User: The surface this nanobody covers on its target, a GIY-YIG domain-containing protein, takes in a helix, neighbouring loops and a strand near the C-terminus.

The target sequence is MNSGIAQPGKAEPQWYLYLLECQRGTYTGITNNLAKRYQAHCTGKGARYTRANPPIALLGAEPFEDRAAASRAEYQLKQQTPSQKRRWAKQWPIQLDAH

The starting nanobody is QVQLQESGGGLVQPGGSLRLSCSASGSLSEFSIMGWYRQALGKQRELVANIGEDGNINYIDSVKGRFTISRDNAKNMVYLQMNSLKPEDTAVYFCNARDFTESGFGRIKVYWGQGTQVTVSS

Predicted starting complex, target first:
């Protein structure tokens, strides 16, 4: 099981398609390391778009078997409206432990 | 668990300076992000600045050149130096930390401080 939860002892990275909420609009991307990629986006090292338009939240992430599958899904998701992207993200939520 | 405590807020005149501090009790991972948010009366909480454990920084446009965020990982401290303060900077400022579990995937721990009031008024 690799639903965005790493298991101890696993060496192979899981690929993800993810959606960020930014100050204005959303950002769609793929990665094999959600934590590192999210940190990069938040701190101005992820993409030009997110440097100018910082992320507010990681809305969701769907796991994929490999990069090619994630890339195909990315292409399809980028064709959708902001509302449709947000509905997709709700099917693949990131668990938040608020404190 | 991580707990955040802010200090350094207060009342200043326009053009003045304040330095906010936030201490974190507990450990944060190499992927953690600490930052400052603010909430003016009647408005939604907004990001001011983020800093990663790796030292990378991002600011919103309205504070660039006036505010400086810094982080001391050894002391689990984050700071916000606020210079050239304007009345529109008046808000409650909240320290925030975001971190993934040790497993690093699918779960984000989000921590907030209680907030510290900054008032910029003649």
């Amino acid at each position: 099981m690799n639903s965005g939860i790493a298991q101890p002892g696993k060496a192979e990275p899981q690929w993800y398609l993810y959606l960020l909420e930014c100050q204005r609009g959303t950002y769609t991307g793929i990665t094999n390391n959600l934590a590192k990629r999210y940190q990069a986006h938040c701190t101005g090292k992820g993409a030009r778009y997110t440097r100018a338009n910082p992320p507010i939240a990681l809305l969701g992430a769907e796991p994929f078997e490999d990069r090619a599958a994630a890339s195909r899904a990315e292409y399809q998701l980028k064709q959708q409206t902001p509302s449709q992207k947000r509905r997709w993200a709700k099917q693949w939520p990131i668990q938040l432990d608020a404190h | 668990q991580v707990q955040l405590q802010e200090s350094g807020g207060g009342l200043v005149q326009p053009g003045g300076s304040l330095r906010l501090s936030c201490s974190a009790s507990g450990s944060l991972s190499e992927f953690s992000i600490m930052g400052w948010y603010r909430q003016a009366l009647g408005k939604q909480r907004e990001l001011v600045a983020n800093i990663g454990e790796d030292g990378n920084i991002n600011y919103i446009d309205s504070v660039k050149g006036r505010f400086t965020i810094s982080r001391d990982n050894a002391k689990n401290m984050v700071y916000l130096q606020m210079n050239s303060l304007k009345p529109e900077d008046t808000a409650v400022y909240f320290c925030n930390a975001r971190d993934f579990t040790e497993s690093g995937f699918g779960r984000i721990k989000v921590y907030w401080g209680q907030g510290t009031q900054v008032t910029v008024s003649s």

How does it sit there?

Model: CDR1 lies on the helix, CDR2 meets the loop after it, and CDR3 pairs with the strand. Structures and binding effects here are all computed, and no binder has been made or tested. Numbering is sequential along each chain, with no antibody scheme, and edits are always in the binder.

User: What does Arg107→Tyr do? This CDR3 arginine hydrogen-bonds to target Gln95 and forms a salt bridge with Asp97.

Model: It is predicted to impair binding. Tyrosine only rests against Gln95, and in this arrangement it probably cannot make up for the lost charge pair.

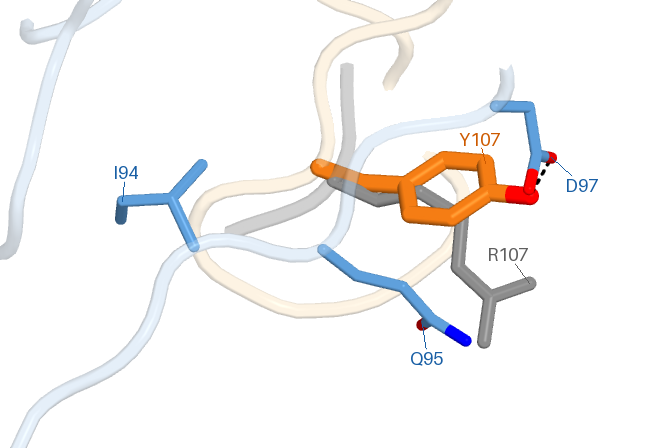
Arg107→Tyr beside Ile94, Gln95 and Asp97, with the old side chain gray, the new one orange and target residues blue. These views use one predicted model apiece and draw its polar contacts as dashes; a bond that most other predictions lack is treated as absent in the text.

User: And Gly106→Leu, where the glycine pairs its backbone with target Gln95?

Model: This mutant is predicted to bind more tightly and becomes the best design so far. Leucine keeps the pairing and reaches target Tyr16, Leu34 and Ile94, probably covering a hydrophobic patch that glycine leaves bare.

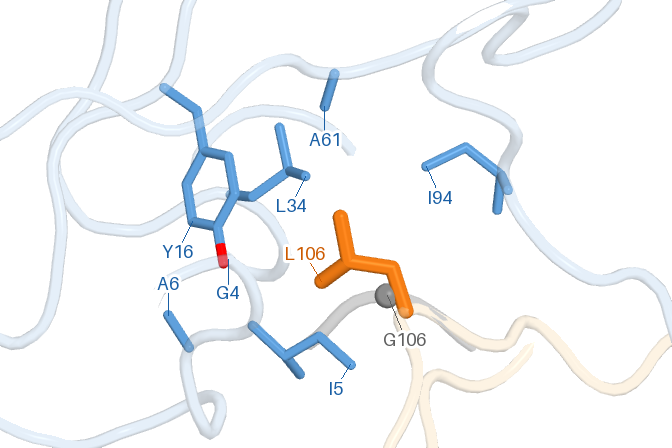
Gly106→Leu near target Tyr16, Leu34, Ala61 and Ile94.

User: What about Asn50→Gly, Asn58→Ala, Ile108→Met and Val110→Ile? The asparagines hydrogen-bond to the target backbone at Cys42 and Arg51. Ile108 touches target Leu58, Ile94 and Leu96, and both it and Val110 pair with the strand.

Model: Predicted binding is about the same, so the edits are not kept. The asparagines' bonds go, but the strand pairing survives, Met108 touches target Tyr38 and Leu96, and binder Glu102 bonds to the helix backbone. Gains may offset losses.

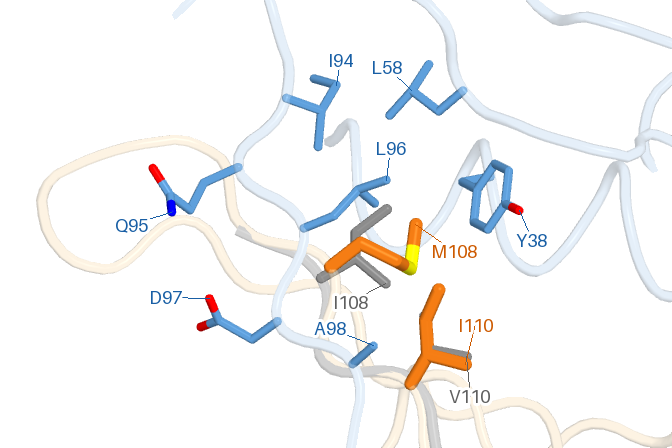
Ile108→Met and Val110→Ile with target Tyr38, Leu58 and Ile94 through Ala98.

User: How do Ile51→Met and Glu102→Met fare? Ile51 grazes target Thr43, and Glu102 has no lasting partner.

Model: They give a poorer predicted binder. Neither methionine gains a contact, and binder Ile33 loses target Tyr38. The contacts do not show which edit is responsible.

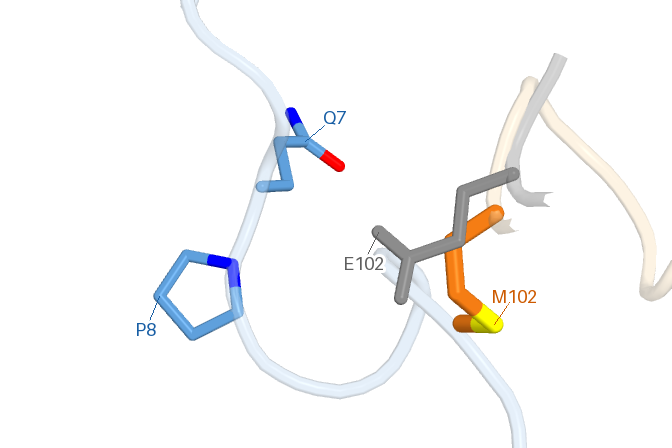
Glu102→Met near target Gln7 and Pro8.

User: Take Asn50→Asp, Asp54→Asn, Asn56→Thr and Tyr111→His. In order, the old residues bond to target Cys42, brush Gln39, and lie against Lys45 and His99.

Model: The set is predicted to impair binding severely, and no reliable complex emerges. Aspartate cannot donate a hydrogen bond as asparagine does, which may matter beside the Cys42 backbone, but that edit is not isolated.

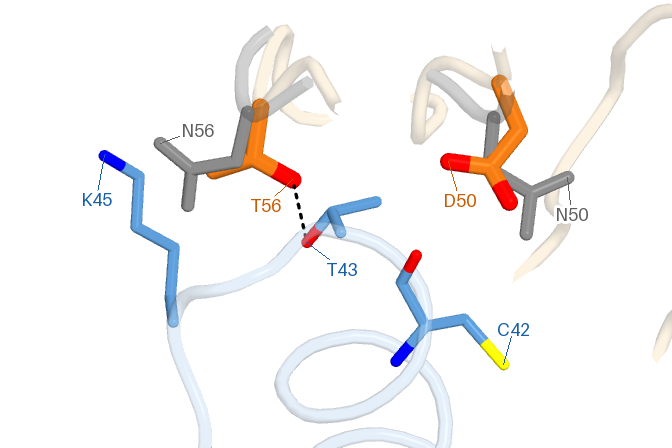
Asn56→Thr and Asn50→Asp with target Cys42, Thr43 and Lys45.

User: What if Asn50→Asp, at that Cys42 contact, comes with Ser32→Arg? The serine's backbone bonds to target Gln39.

Model: This mutant is predicted to bind far more weakly, with no dependable placement. Asp50 is a shared suspect, though a bulky arginine could also crowd the helix.

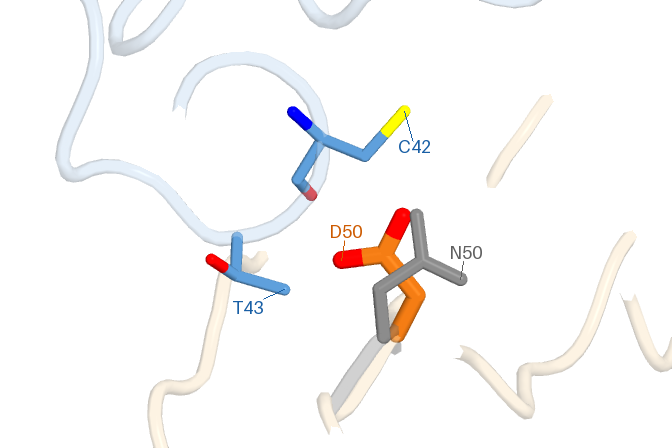
Asn50→Asp beside target Cys42 and Thr43.

User: What happens with Phe31→Gln, Gly52→Asn, Ile57→Glu and Leu106→Thr? Phe31 lies on target Ala35 and Lys36, Gly52 and Ile57 skim Thr43, and Leu106 covers the Tyr16 patch.

Model: The result is a much poorer predicted binder, whose position is uncertain. Making Phe31 and Leu106 polar plausibly costs hydrophobic packing, although the other edits may contribute.

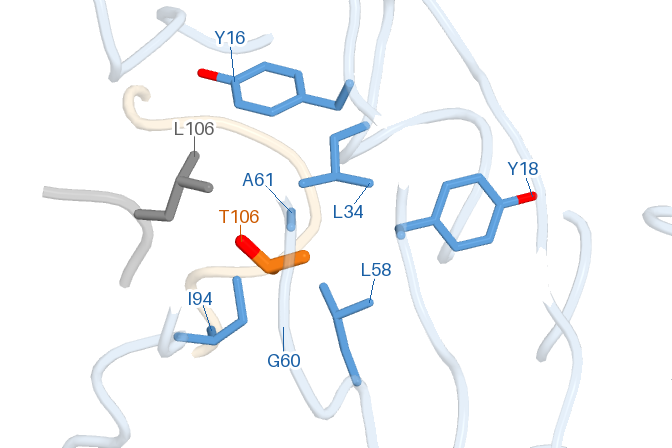
Leu106→Thr, superimposed on the earlier design, near target Tyr16, Leu34 and Ile94.

User: And Asn56→Ser alone? The asparagine rests on target Lys45.

Model: Predicted binding hardly moves, and the edit is not kept. Serine still touches Lys45 and adds a hydrogen bond to target Thr43, so either small polar residue seems to fit.

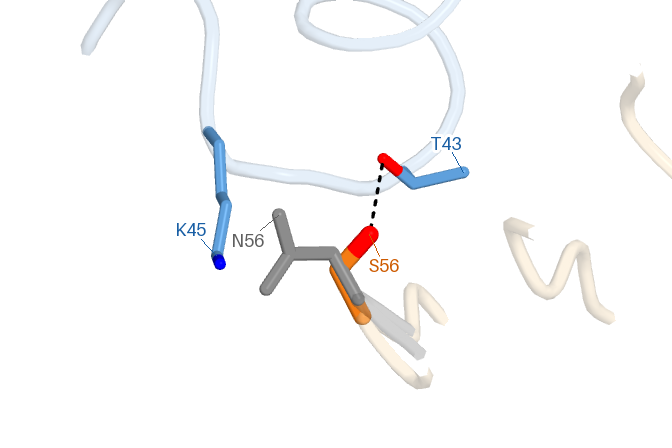
Asn56→Ser with target Thr43 and Lys45.

User: How does Arg107→Tyr do with Leu106 next door? Arginine still engages target Gln95 and Asp97.

Model: It is again predicted to bind more weakly. Tyrosine touches only Gln95, so the missing salt bridge and hydrogen bond remain the likely cost.

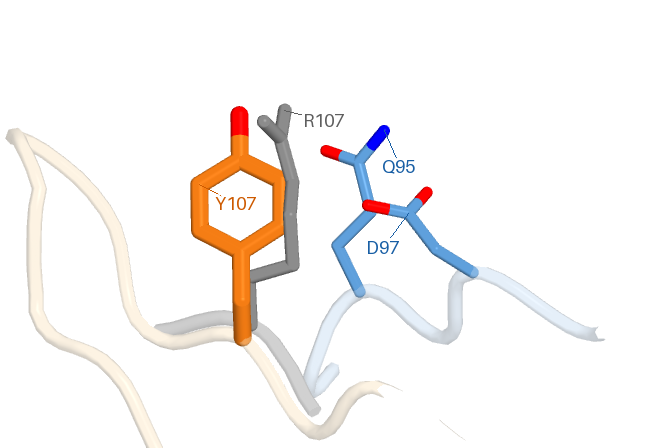
Arg107→Tyr beside target Gln95 and Asp97.

User: Consider Ser32→Arg, Ile51→Tyr, Gly52→Ser and Phe100→Val. Ser32 bonds to target Gln39, the CDR2 pair skim Thr43, and Phe100 sits among target Leu34, Ala35, Tyr38 and Leu58.

Model: Together they are predicted to impair binding greatly. The nanobody shifts, none of the new residues holds a contact, and binder Glu30 and Phe31 lose contacts with the helix. Added bulk and the missing aromatic ring could both be involved.

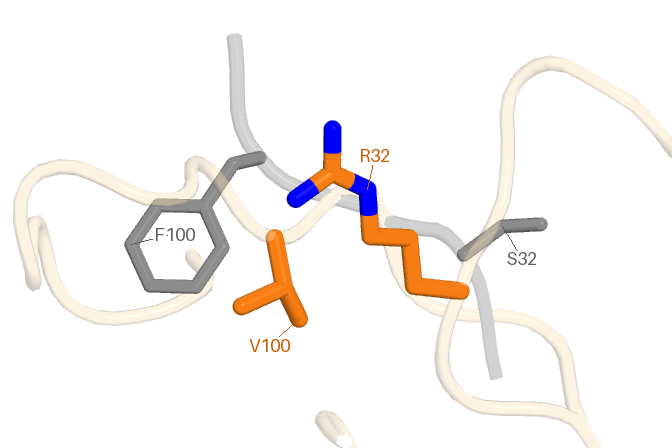
Phe100→Val and Ser32→Arg in superimposed binders, with no target residue close enough to draw.

User: What of Gly52→Arg, Asn58→Val, Leu106→Ile and Ile108→Phe? Gly52 brushes target Gln39 and Thr43, Asn58 meets Thr43, Gly44 and Arg51, and the CDR3 pair pack around Ile94.

Model: This is a far poorer predicted binder, with no trustworthy complex. Arginine and phenylalanine may be too large for their sites, but the cause cannot be singled out.

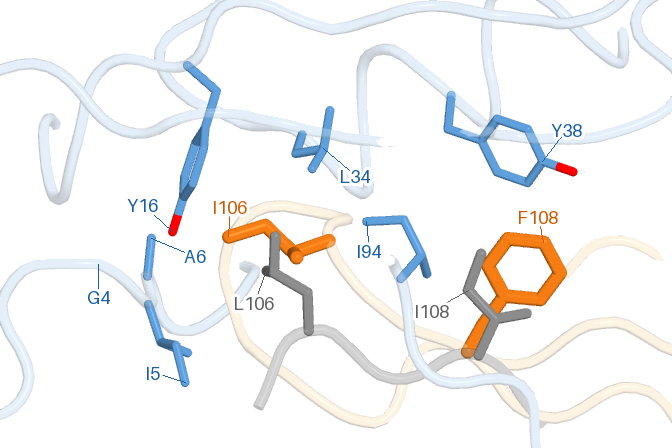
Ile108→Phe and Leu106→Ile, superimposed on the earlier design, near target Tyr16, Leu34, Tyr38 and Ile94.

User: Suppose Asn56→Ser comes with Ile57→Thr. The old residues lie on target Lys45 and graze Thr43, respectively.

Model: The pair is predicted to improve binding, making this the best design so far. Ser56 keeps Lys45, and Thr57 only skims Thr43 and Gly44, but binder Asp54 gains a salt bridge to Lys45 and Asn50 settles against Cys42. Since Ser56 alone changes little, threonine may help CDR2 seat itself, perhaps jointly with the serine.

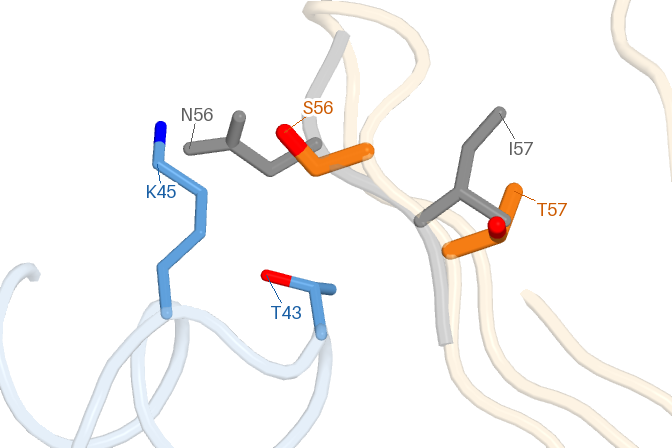
Asn56→Ser and Ile57→Thr with target Thr43 and Lys45.

User: And Ser32→Thr with Leu106→Met? The serine bonds to target Gln39, and the leucine covers Tyr16, Leu34 and Ile94.

Model: That mutant is predicted to bind much more weakly. Binder Thr32 and Glu30 no longer make their backbone bonds to Gln39, while Met106 trades target Leu34 for Ala61. Threonine's extra methyl may unsettle CDR1, though methionine could share the blame.

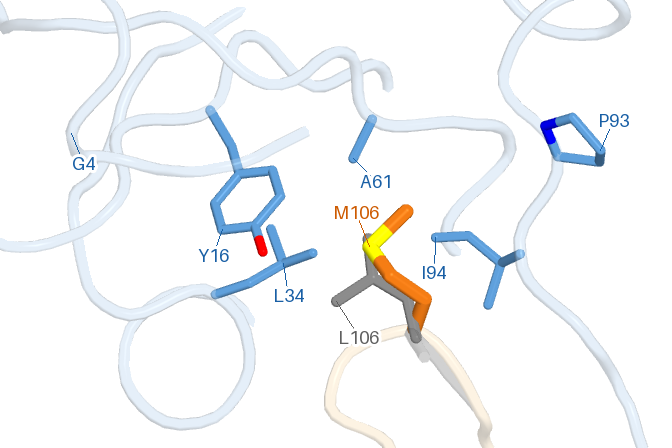
Leu106→Met near target Tyr16, Leu34, Ala61 and Ile94.

User: How about Asn58→Ser, Phe105→Pro, Arg107→Tyr and Ile108→Leu? Asn58 meets target Thr43, Gly44 and Arg51, Phe105 brushes Gln95, and Arg107 pairs with Asp97. Ile108 packs on target Tyr38, Leu58, Ile94 and Leu96, with backbone bonds to Gln95 and Asp97.

Model: The combination is a better predicted binder and becomes the best design so far. CDR3 slides along the strand by one residue, so Leu108 bonds to target Ile94 and Leu96. Tyr107 now lies on Ile94, which may explain why tyrosine is acceptable here. Ser58 bonds to the target's Cys42 backbone and touches Thr43 and Pro54, while Pro105 has no steady partner. The gain belongs to the set.

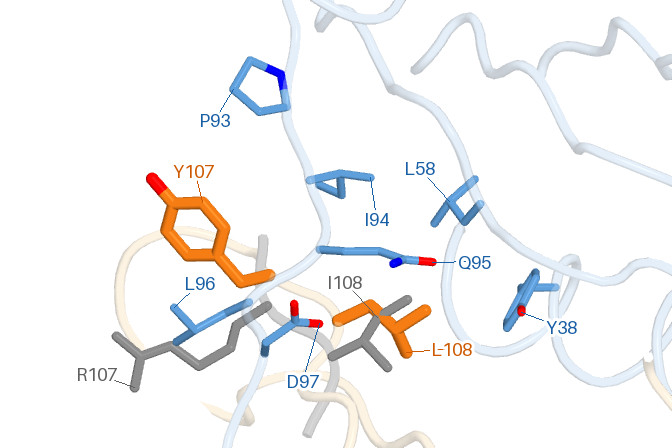
Ile108→Leu and Arg107→Tyr with target Tyr38, Leu58 and Pro93 through Asp97.

User: What do Gly52→Lys and Tyr111→Lys do? Gly52 skims target Gln39 and Thr43, and Tyr111 now rests on Ala98.

Model: They are predicted to impair binding sharply. The nanobody docks differently, and neither lysine finds a partner. A long side chain may not fit where glycine approaches the helix, although the lost tyrosine could matter too.

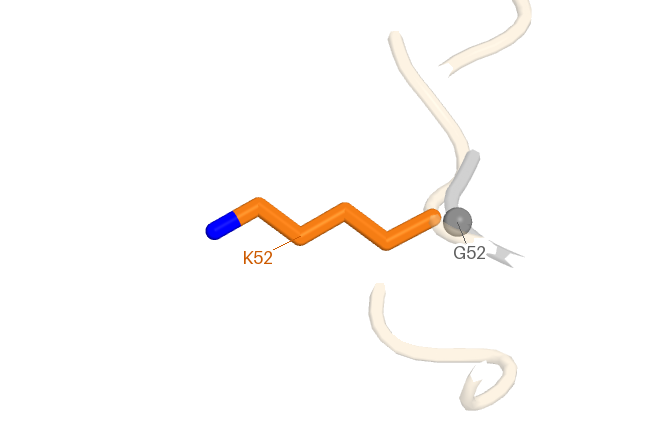
Gly52→Lys in superimposed binders, with no target residue close enough to draw.

User: And Gly52→Thr, at that same spot, with Arg98→Ser? The arginine lies against target Tyr38 and hydrogen-bonds to it.

Model: This mutant is predicted to bind far more weakly and has no convincing placement. Serine is probably too short to reach Tyr38, and threonine may crowd the helix.

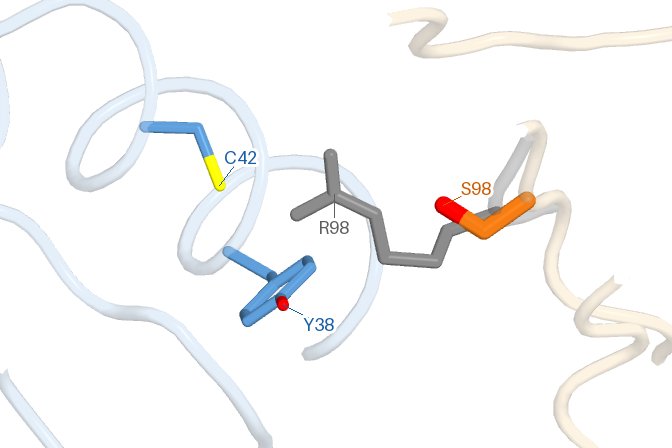
Arg98→Ser near target Tyr38 and Cys42.

User: What about Ser32→Asn, Gly52→Ala, Phe100→Leu and Tyr107→Arg? Ser32 and Gly52 adjoin target Gln39, Phe100 sits among Leu34, Ala35, Tyr38 and Leu58, and Tyr107 covers Ile94.

Model: It is a much poorer predicted binder. Leu100 keeps the same partners and Arg107 bonds to Gln95, but Ala52 presses on Gln39, and binder Glu30, Phe31 and Asn32 lose helix contacts. Crowding around Gln39 is a plausible cause.

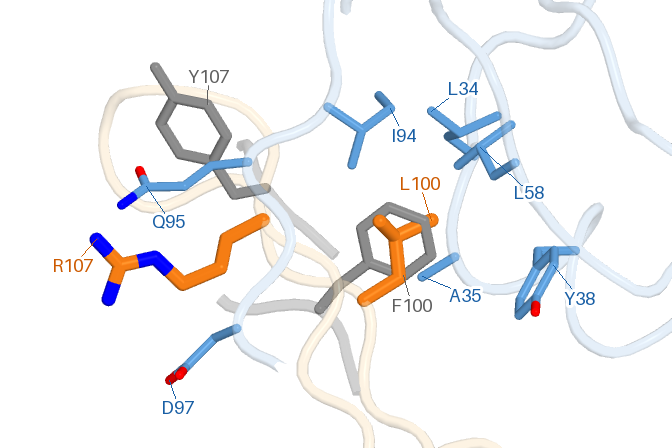
Phe100→Leu and Tyr107→Arg with target Leu34, Ala35, Tyr38, Leu58, Ile94, Gln95 and Asp97.

User: What does Asp54→Ser do by itself? The aspartate forms a salt bridge with target Lys45.

Model: It is predicted to impair binding severely, leaving no reliable complex. Serine has no charge to offer the lysine, which suggests that the salt bridge helps anchor this design.

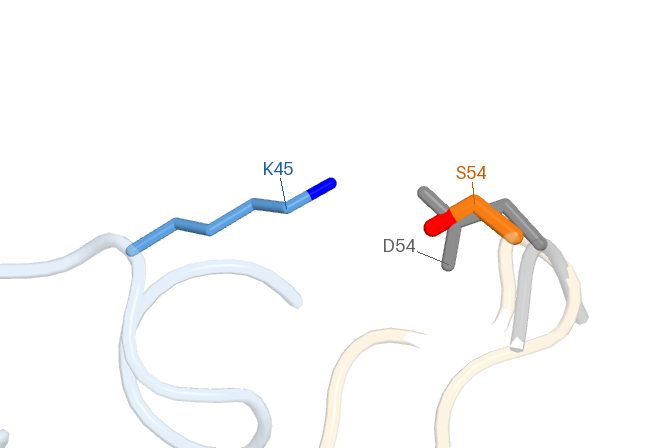
Asp54→Ser, superimposed on the earlier design, beside target Lys45.

User: And Leu108→Ile? Leucine packs on target Tyr38, Leu58 and Gln95, with backbone bonds to Ile94 and Leu96.

Model: The mutant is predicted to bind more weakly. Isoleucine returns to the earlier pairing with target Gln95 and Asp97 and loses Tyr38. Leucine's shape therefore seems to support the shifted pairing that suits Tyr107.

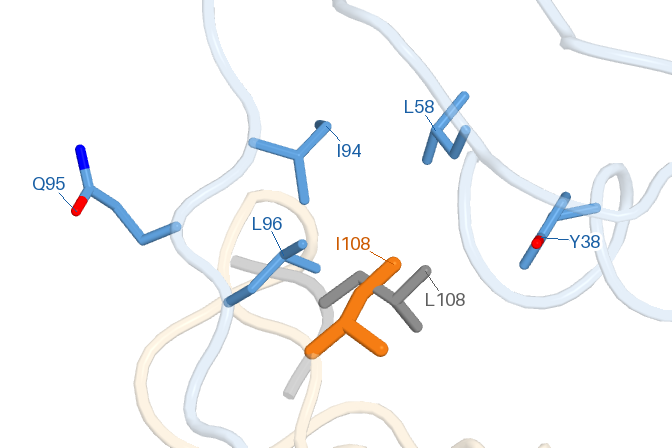
Leu108→Ile with target Tyr38, Leu58, Ile94, Gln95 and Leu96.

User: Which design is best overall?

Model: The one carrying Asn56→Ser, Ile57→Thr, Asn58→Ser, Phe105→Pro, Gly106→Leu, Arg107→Tyr and Ile108→Leu. It is predicted to bind far more tightly than the start, with a confidently modelled interface.

Its sequence is QVQLQESGGGLVQPGGSLRLSCSASGSLSEFSIMGWYRQALGKQRELVANIGEDGSTSYIDSVKGRFTISRDNAKNMVYLQMNSLKPEDTAVYFCNARDFTESGPLYLKVYWGQGTQVTVSS

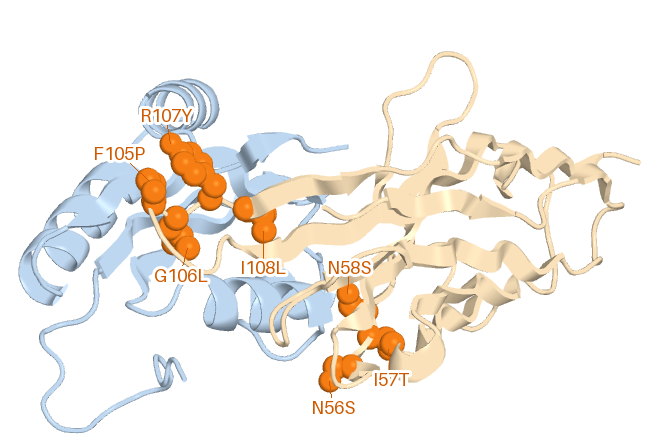
The whole final complex, with the target pale blue, the binder pale orange and side chains that differ from the start as orange spheres.

User: So what does this target want from a binder?

Model: The predictions favor hydrophobic packing beside a paired strand. Binder Leu106 covers target Tyr16 and Leu34, and binder Leu108 meets target Tyr38 and Leu58 while it and Val110 pair with the strand. Position 107 depends on that pairing: arginine suits facing target Asp97, and tyrosine fits when facing Ile94.

On the helix, the favored design keeps the binder's aromatic Phe31 and Phe100, with its long Arg98 reaching target Tyr38. In CDR2, the predictions favor a negative charge at 54 for target Lys45, and small polar residues at 50 and 56 to 58 near target Cys42 and Thr43.

They argue against removing Asp54's charge. They also disfavor aspartate at binder position 50 and anything larger than Ser32 or Gly52 near target Gln39, although those changes appear only alongside other edits.